# Mutating a minibinder against the Ovochymase-2 CUB domain

The target is the CUB domain of human Ovochymase-2.

Target sequence: CSEQDVIVSGAEGKLHFPESLHLYYESKQRCVWTLLVPEEMHVLLSFSHLDVESCHHSYLSMYSLEDRPIGKFCGESLPSSILIGSNSLRLKFVSDATDNAARFNLTYKAL

Starting minibinder: MIELEIIEELSPDIYLVRDEDGEEHRVKIFLDEEGDDFIAEDLDTGEEREVDNFYPDGKLYVN

Computed backbone of the complex, before any changes:
Amino acid sequence: CSEQDVIVSGAEGKLHFPESLHLYYESKQRCVWTLLVPEEMHVLLSFSHLDVESCHHSYLSMYSLEDRPIGKFCGESLPSSILIGSNSLRLKFVSDATDNAARFNLTYKAL
Amino acid sequence: MIELEIIEELSPDIYLVRDEDGEEHRVKIFLDEEGDDFIAEDLDTGEEREVDNFYPDGKLYVN
């Protein structure tokens, strides 16, 4: 992916990386998504897959549109479903050339 | 890596945490200058550490 922000909107949906079904990717990745659900509703996130080898080489971070940290995930442990107290959040996936097979899959819903 | 238990959110980005020795600290978590990663600042000592993992349901891991 590029460094450009990707807007993901709707009452529910899925987000995954890599977008293609390739087994690995060749370069450092820095991907940013903005998730938006209808105003006055809240985002519920559920991870179905998280495979991020090392916090020094790759991680998935979550923060508000006001840049308030919500969470940072790495390793193979799936977090519990997360209720965001807002209709929006940003997700950032960072990896370097050392961990070029890291990936995740999540779903979101408006509540 | 240092494991901290999140006891309470004191304000939007400041947490009361407890270390393995049972000592409580006030920690501010914020986005680094590049906007890629998080920094944890101990507000009592001024020490800054990189965040390894941050689980909103109760654990903070710093380096």
């Amino acid at each position: 992916c590029s460094e450009q922000d990707v807007i993901v909107s709707g009452a529910e949906g899925k987000l995954h990386f890599p977008e293609s079904l390739h087994l690995y990717y060749e370069s450092k990745q820095r991907c940013v998504w903005t998730l938006l659900v209808p105003e006055e509703m809240h985002v519920l996130l559920s991870f179905s897959h998280l495979d991020v080898e090392s916090c020094h080489h790759s991680y998935l971070s979550m923060y508000s549109l006001e840049d308030r940290p919500i969470g940072k995930f790495c390793g193979e442990s799936l977090p519990s479903s997360i209720l965001i107290g807002s209709n929006s959040l940003r997700l950032k996936f960072v990896s370097d050339a050392t961990d070029n097979a890291a990936r995740f899959n999540l779903t979101y819903k408006a509540l | 890596m240092i494991e901290l238990e999140i006891i309470e959110e004191l304000s939007p980005d400041i947490y009361l945490v407890r270390d393995e020795d049972g000592e409580e600290h006030r920690v501010k978590i914020f986005l680094d200058e590049e906007g890629d990663d998080f920094i944890a600042e101990d507000l009592d000592t001024g020490e800054e550490r990189e965040v390894d993992n941050f689980y909103p349901d109760g654990k903070l891991y710093v380096n």

However plausible they look, all the structures and binding effects here are predictions, not measurements.

## D36L/F38L

The first candidate puts leucine at two binder positions. D36, in a loop, forms salt bridges with target R30 and K92 and a backbone hydrogen bond with target Y59. F38, on strand 4, rests against target S61, P69 and K72.

The pair is predicted to impair binding, so the starting design remains the baseline. No reliable bound structure emerges. Losing the negative charge, the aromatic ring or both could be responsible, but this candidate cannot separate them.

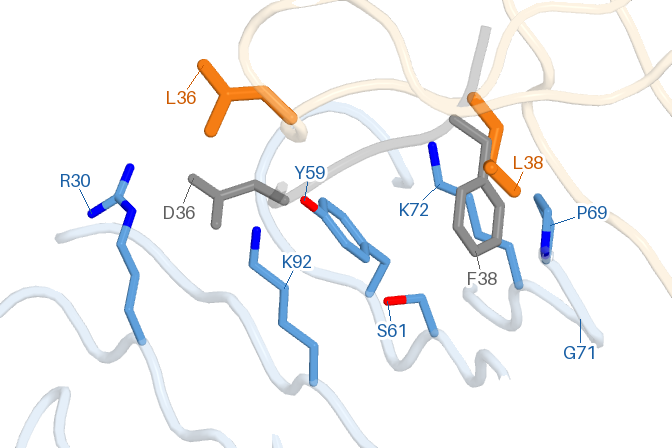
D36L/F38L near target R30, Y59, S61, P69, K72 and K92, with old side chains in gray, new ones in orange and target residues in blue. In every panel, a dashed line is a polar contact in that particular model; the discussion ignores those that don't recur across predictions.

## Y55F

Binder Y55, on strand 6, lies against target F73. Phenylalanine keeps its ring and drops its hydroxyl.

Predicted affinity holds about level, and the baseline keeps tyrosine. F55 still meets target F73, while binder L31 loses touch with target Y63. In this setting, the ring appears sufficient for the F73 contact.

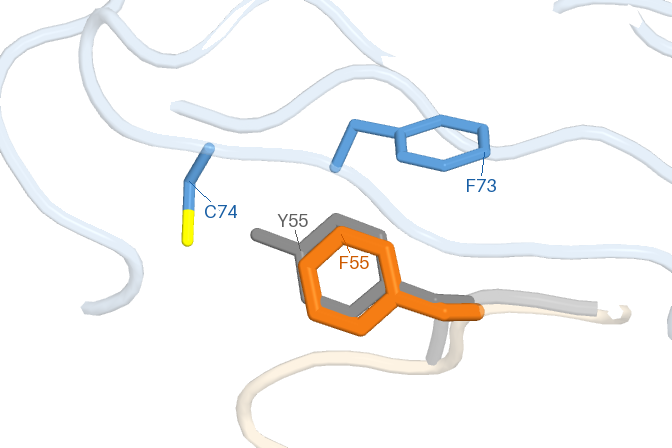
Y55F beside target F73 and C74.

## F54R

Also on strand 6, binder F54 lies along target P69, I70, G71 and K72, and its backbone hydrogen bonds to that of K72. This candidate swaps the ring for a long, positively charged arginine.

Predicted affinity falls sharply, and the mutation is dropped. The binder has no dependable placement on the target. A likely reason is that a charged group is costly to bury against this stretch, and repulsion from target K72 may add to the cost.

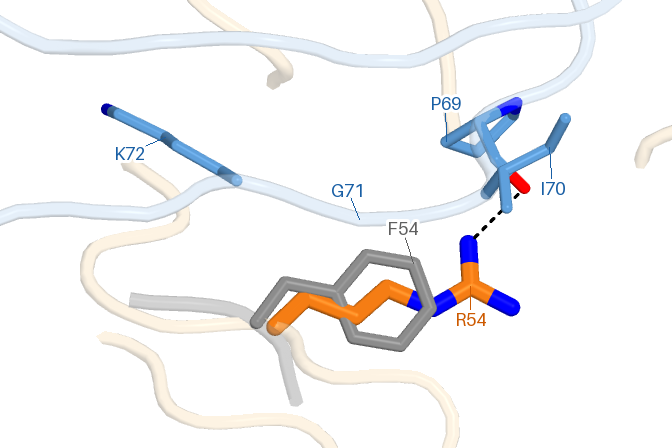
F54R alongside target P69, I70, G71 and K72.

## L31H

On binder strand 3, L31 touches target Y63 and D67. Histidine replaces its branched hydrocarbon with a more polar ring.

The candidate performs about as well as the baseline in silico and is not adopted. H31 only grazes target D67, P69 and K92, and binder E34 loses its backbone hydrogen bond with target R30. That these contacts can loosen at so little cost suggests they are secondary.

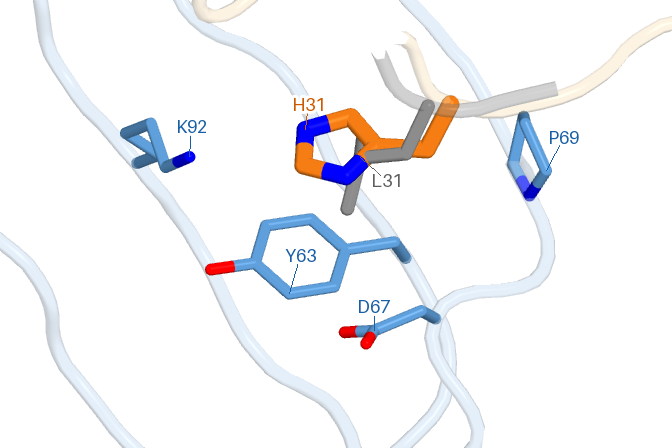
L31H with target Y63, D67, P69 and K92.

## F54E

Binder F54, the ring that covers target P69 through K72, now becomes a negatively charged glutamate.

This is expected to hurt binding badly, so F54 stays. There is no trustworthy complex to inspect. Glutamate could in principle pair with target K72, yet both signs of charge fare poorly here. Their shared problem is probably the loss of nonpolar contact, together with the cost of pulling a charge out of water.

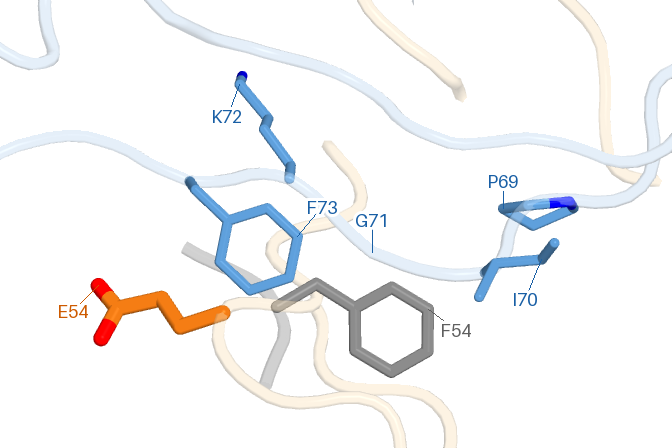
F54E next to the target stretch from P69 to F73.

## F54L

Leucine offers the same target stretch, P69 through K72, a side chain that is smaller than binder F54 and nonpolar without being aromatic.

Predicted binding is essentially unchanged, and the baseline stands. L54 touches target P69, I70 and G71 and keeps the backbone hydrogen bond with K72, though it no longer nestles against that residue. Elsewhere, binder Y15 reaches target P69, binder N63 hydrogen bonds to target H56, and binder F38 leaves target S61. Position 54 apparently can do without an aromatic ring, although the added contacts may be compensating.

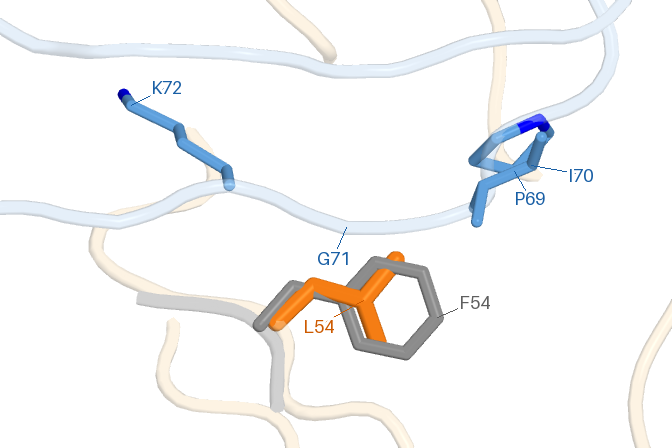
F54L with target P69, I70, G71 and K72.

## D37E/F54I

Binder loop residue D37 touches target Y59 and forms a salt bridge with target K72. This candidate lengthens it to glutamate and also places isoleucine at binder position 54, against target P69 through K72.

The combination underperforms by a wide margin in silico and is discarded, with no convincing bound arrangement. Isoleucine branches closer to the backbone than leucine and may fit this surface poorly. Alternatively, the longer acid may disturb the salt bridge. Neither mutation is tested alone, so the cause stays open.

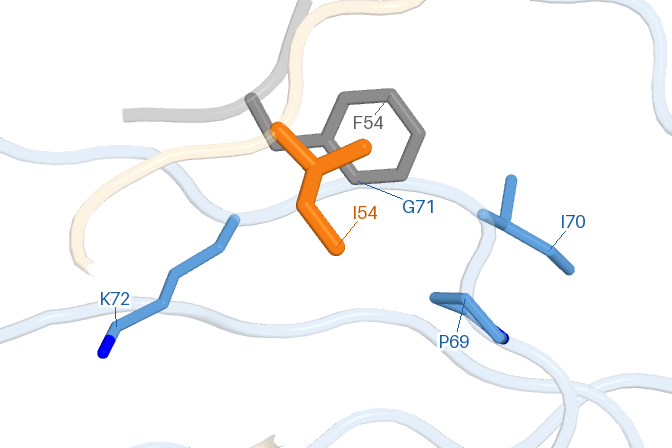
The F54I mutation of this pair, with target P69 through K72.

## E34F

Binder E34 sits in a loop and makes a backbone hydrogen bond with target R30. Here its acidic side chain gives way to phenylalanine.

The mutation is expected to be neutral and is not carried forward. F34 finds no lasting contact with the target, which suggests that neither the original hydrogen bond nor the charge at this position contributes much.

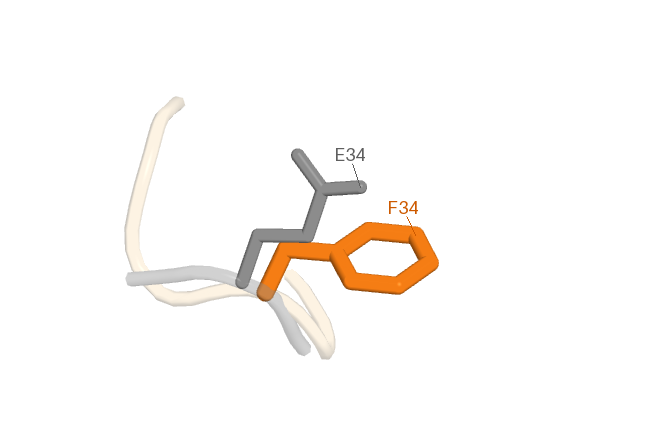
E34F, with no target residue close enough to be drawn.

## F38W

Binder F38, on strand 4, fits against target S61, P69 and K72. Tryptophan keeps the position aromatic and enlarges it.

Predicted affinity falls, and the baseline retains F38. W38 contacts target Y63, R68, P69 and K72 but not S61. In the adjoining loop, binder D36 stops resting against target R30, and binder D37 against target Y59. The bigger ring plausibly needs a different seat and displaces its neighbors.

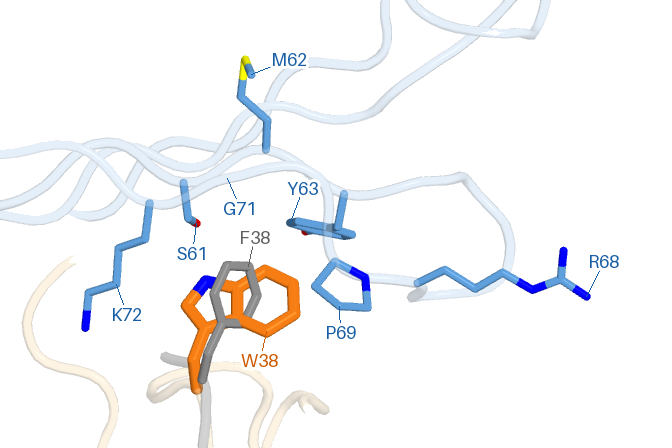
F38W among target S61, Y63, R68, P69 and K72.

## D36F

This candidate puts phenylalanine in place of binder D36, the loop acid that pairs with target R30 and K92.

Predicted affinity hardly moves, so D36 remains. F36 lies against target R30, V32, K92 and V94 and makes a backbone hydrogen bond with target S61. Binder E34 trades its backbone hydrogen bond with target R30 for a salt bridge, while binder N53 and Y55 gain contact with target C74 and P79, respectively. The new packing and the substitute salt bridge may offset the lost charge pairs.

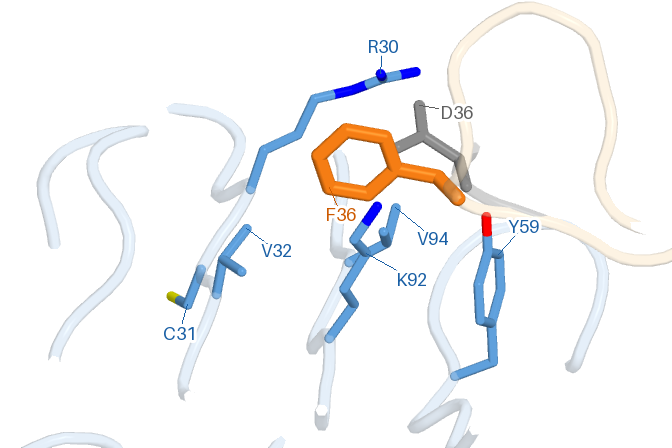
D36F near target R30, V32, Y59, K92 and V94.

## I29W

On binder strand 3, I29 leans against target P69. Tryptophan brings a much broader side chain to that spot.

The mutation is predicted to impair binding and is set aside. W29 still reaches only target P69, and binder F54 loses its packing against target K72. The extra bulk seems to disturb a useful contact nearby without finding a new partner.

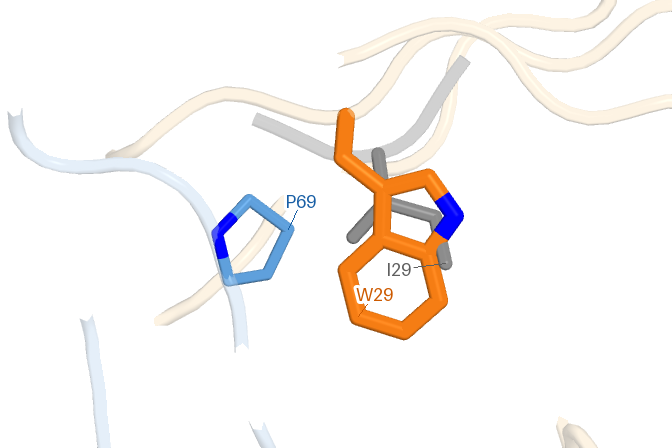
I29W beside target P69.

## D36E/Y61I

Binder D36, the partner of target R30 and K92, becomes glutamate, which has the same charge and a longer reach. Binder Y61, on strand 7 and without any persistent target contact, becomes isoleucine.

This candidate outperforms the baseline in silico and takes its place. E36 keeps the salt bridges, and its backbone hydrogen bond is with target K92 instead of Y59. I61 makes no stable contact either. Binder Y55 now rests on target S77 and hydrogen bonds to the target backbone at C74 and S77. Meanwhile, binder E34 and G35 lose their backbone hydrogen bonds with the target, and binder D37 parts from target Y59.

The longer acid may let the binder settle differently while preserving its charge pairs. An indirect effect of Y61I is also possible, so the credit belongs to the pair.

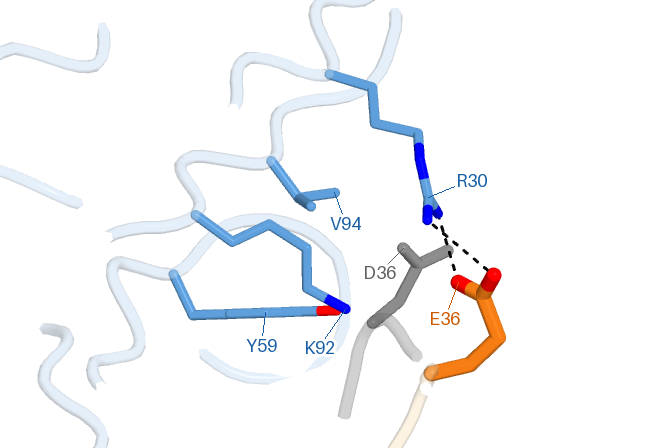
The D36E mutation of this pair, with target R30, Y59, K92 and V94.

## N53Q

In the new baseline, binder N53 on strand 6 only brushes target C55, K72, F73 and C74. Glutamine carries the same amide one carbon farther out.

Predicted affinity rises, and N53Q joins the baseline. Q53 sits against target C74, so the added length probably turns a glancing approach into a firmer contact.

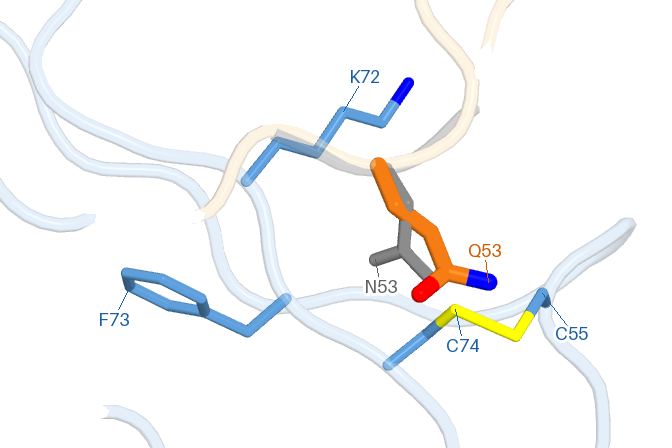
N53Q with target C55, K72, F73 and C74.

## G58S

Binder G58, on strand 7, has no consistent contact with the target. Serine gives it a small polar side chain.

The mutation is expected to help binding and is carried forward. S58 makes no sustained contact either, so the interface does not explain the gain. One possibility is that replacing a flexible glycine steadies the strand.

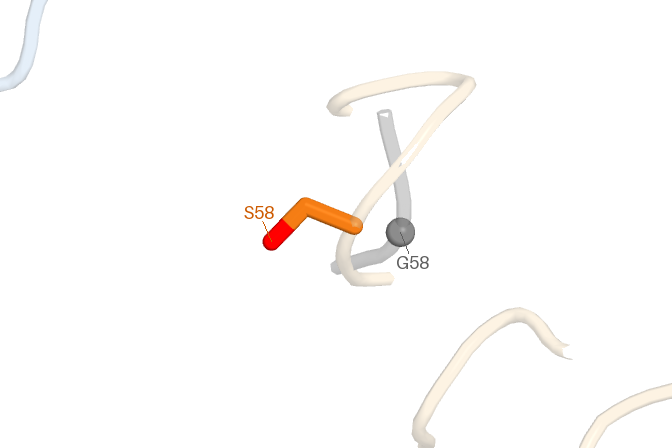
G58S, with no target residue near enough to show.

## Q53N

Binder Q53, which lies against target C74, returns to asparagine, this time with binder S58 in place.

Predicted affinity falls, and glutamine stays. N53 merely skims target C55, K72 and C74. The comparison now agrees in both directions, which supports the idea that reach matters at this position.

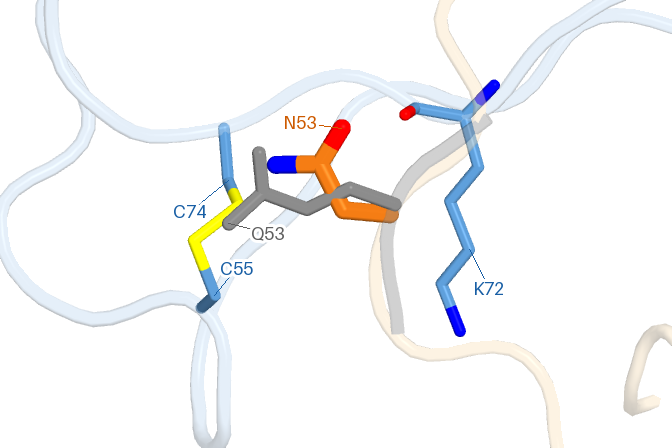
Q53N near target C55, K72 and C74.

## P12D

Binder loop residue P12 touches target R68 and makes a backbone hydrogen bond with it. Aspartate puts a negative charge near that arginine.

No appreciable change in binding is predicted, and the baseline keeps proline. D12 still touches target R68, but the hydrogen bond is gone and no salt bridge appears. Opposite charges may gain little from proximity unless their geometry lets them pair.

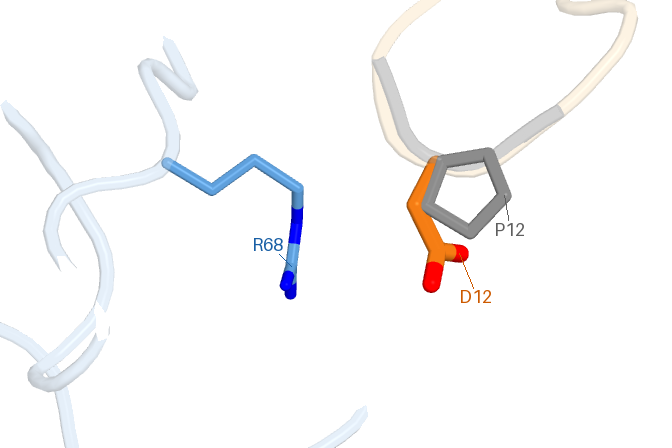
P12D beside target R68.

## The resulting design

The best design overall carries D36E/N53Q/G58S/Y61I. It far outperforms the starting minibinder in silico, and its interface is predicted with confidence.

Final sequence: MIELEIIEELSPDIYLVRDEDGEEHRVKIFLDEEGEDFIAEDLDTGEEREVDQFYPDSKLIVN

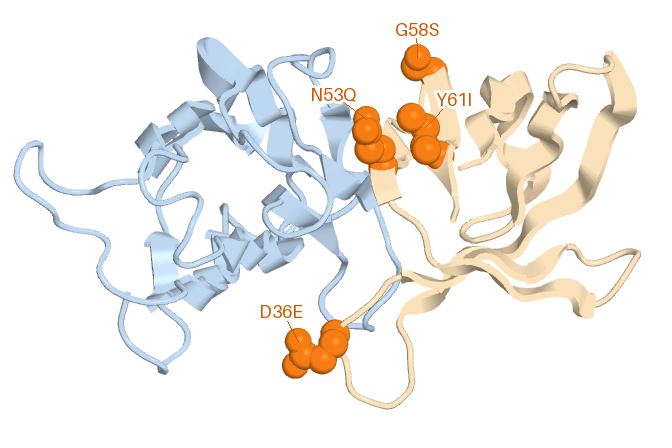
The whole final complex, with the target in pale blue, the binder in pale orange and the side chains that differ from the start as orange spheres.

## What this target wants from a binder

The predictions favor a binder strand laid along target P69 through C74, with a backbone hydrogen bond to target K72. On that strand, binder position 54 needs a nonpolar side chain such as phenylalanine or leucine. Position 53 does better with glutamine than asparagine, apparently because it reaches target C74. Position 55 suits an aromatic ring against target F73. Phenylalanine matches tyrosine there in the starting design, but is untested once Y55 hydrogen bonds to the target backbone at C74 and S77.

Around target P69, the predictions prefer binder I29 and F38 to tryptophan. Opposite target R30 and K92, they favor glutamate at binder position 36, at least together with Y61I, although phenylalanine does about as well as the original aspartate. Serine is preferred over glycine at binder position 58 despite having no steady partner on the target. Binder positions 12, 31 and 34 tolerate the mutations tried without gaining from them.

The changes to avoid, according to these predictions, are a charge of either sign at binder position 54, tryptophan at 29 or 38, and the combinations D36L/F38L and D37E/F54I.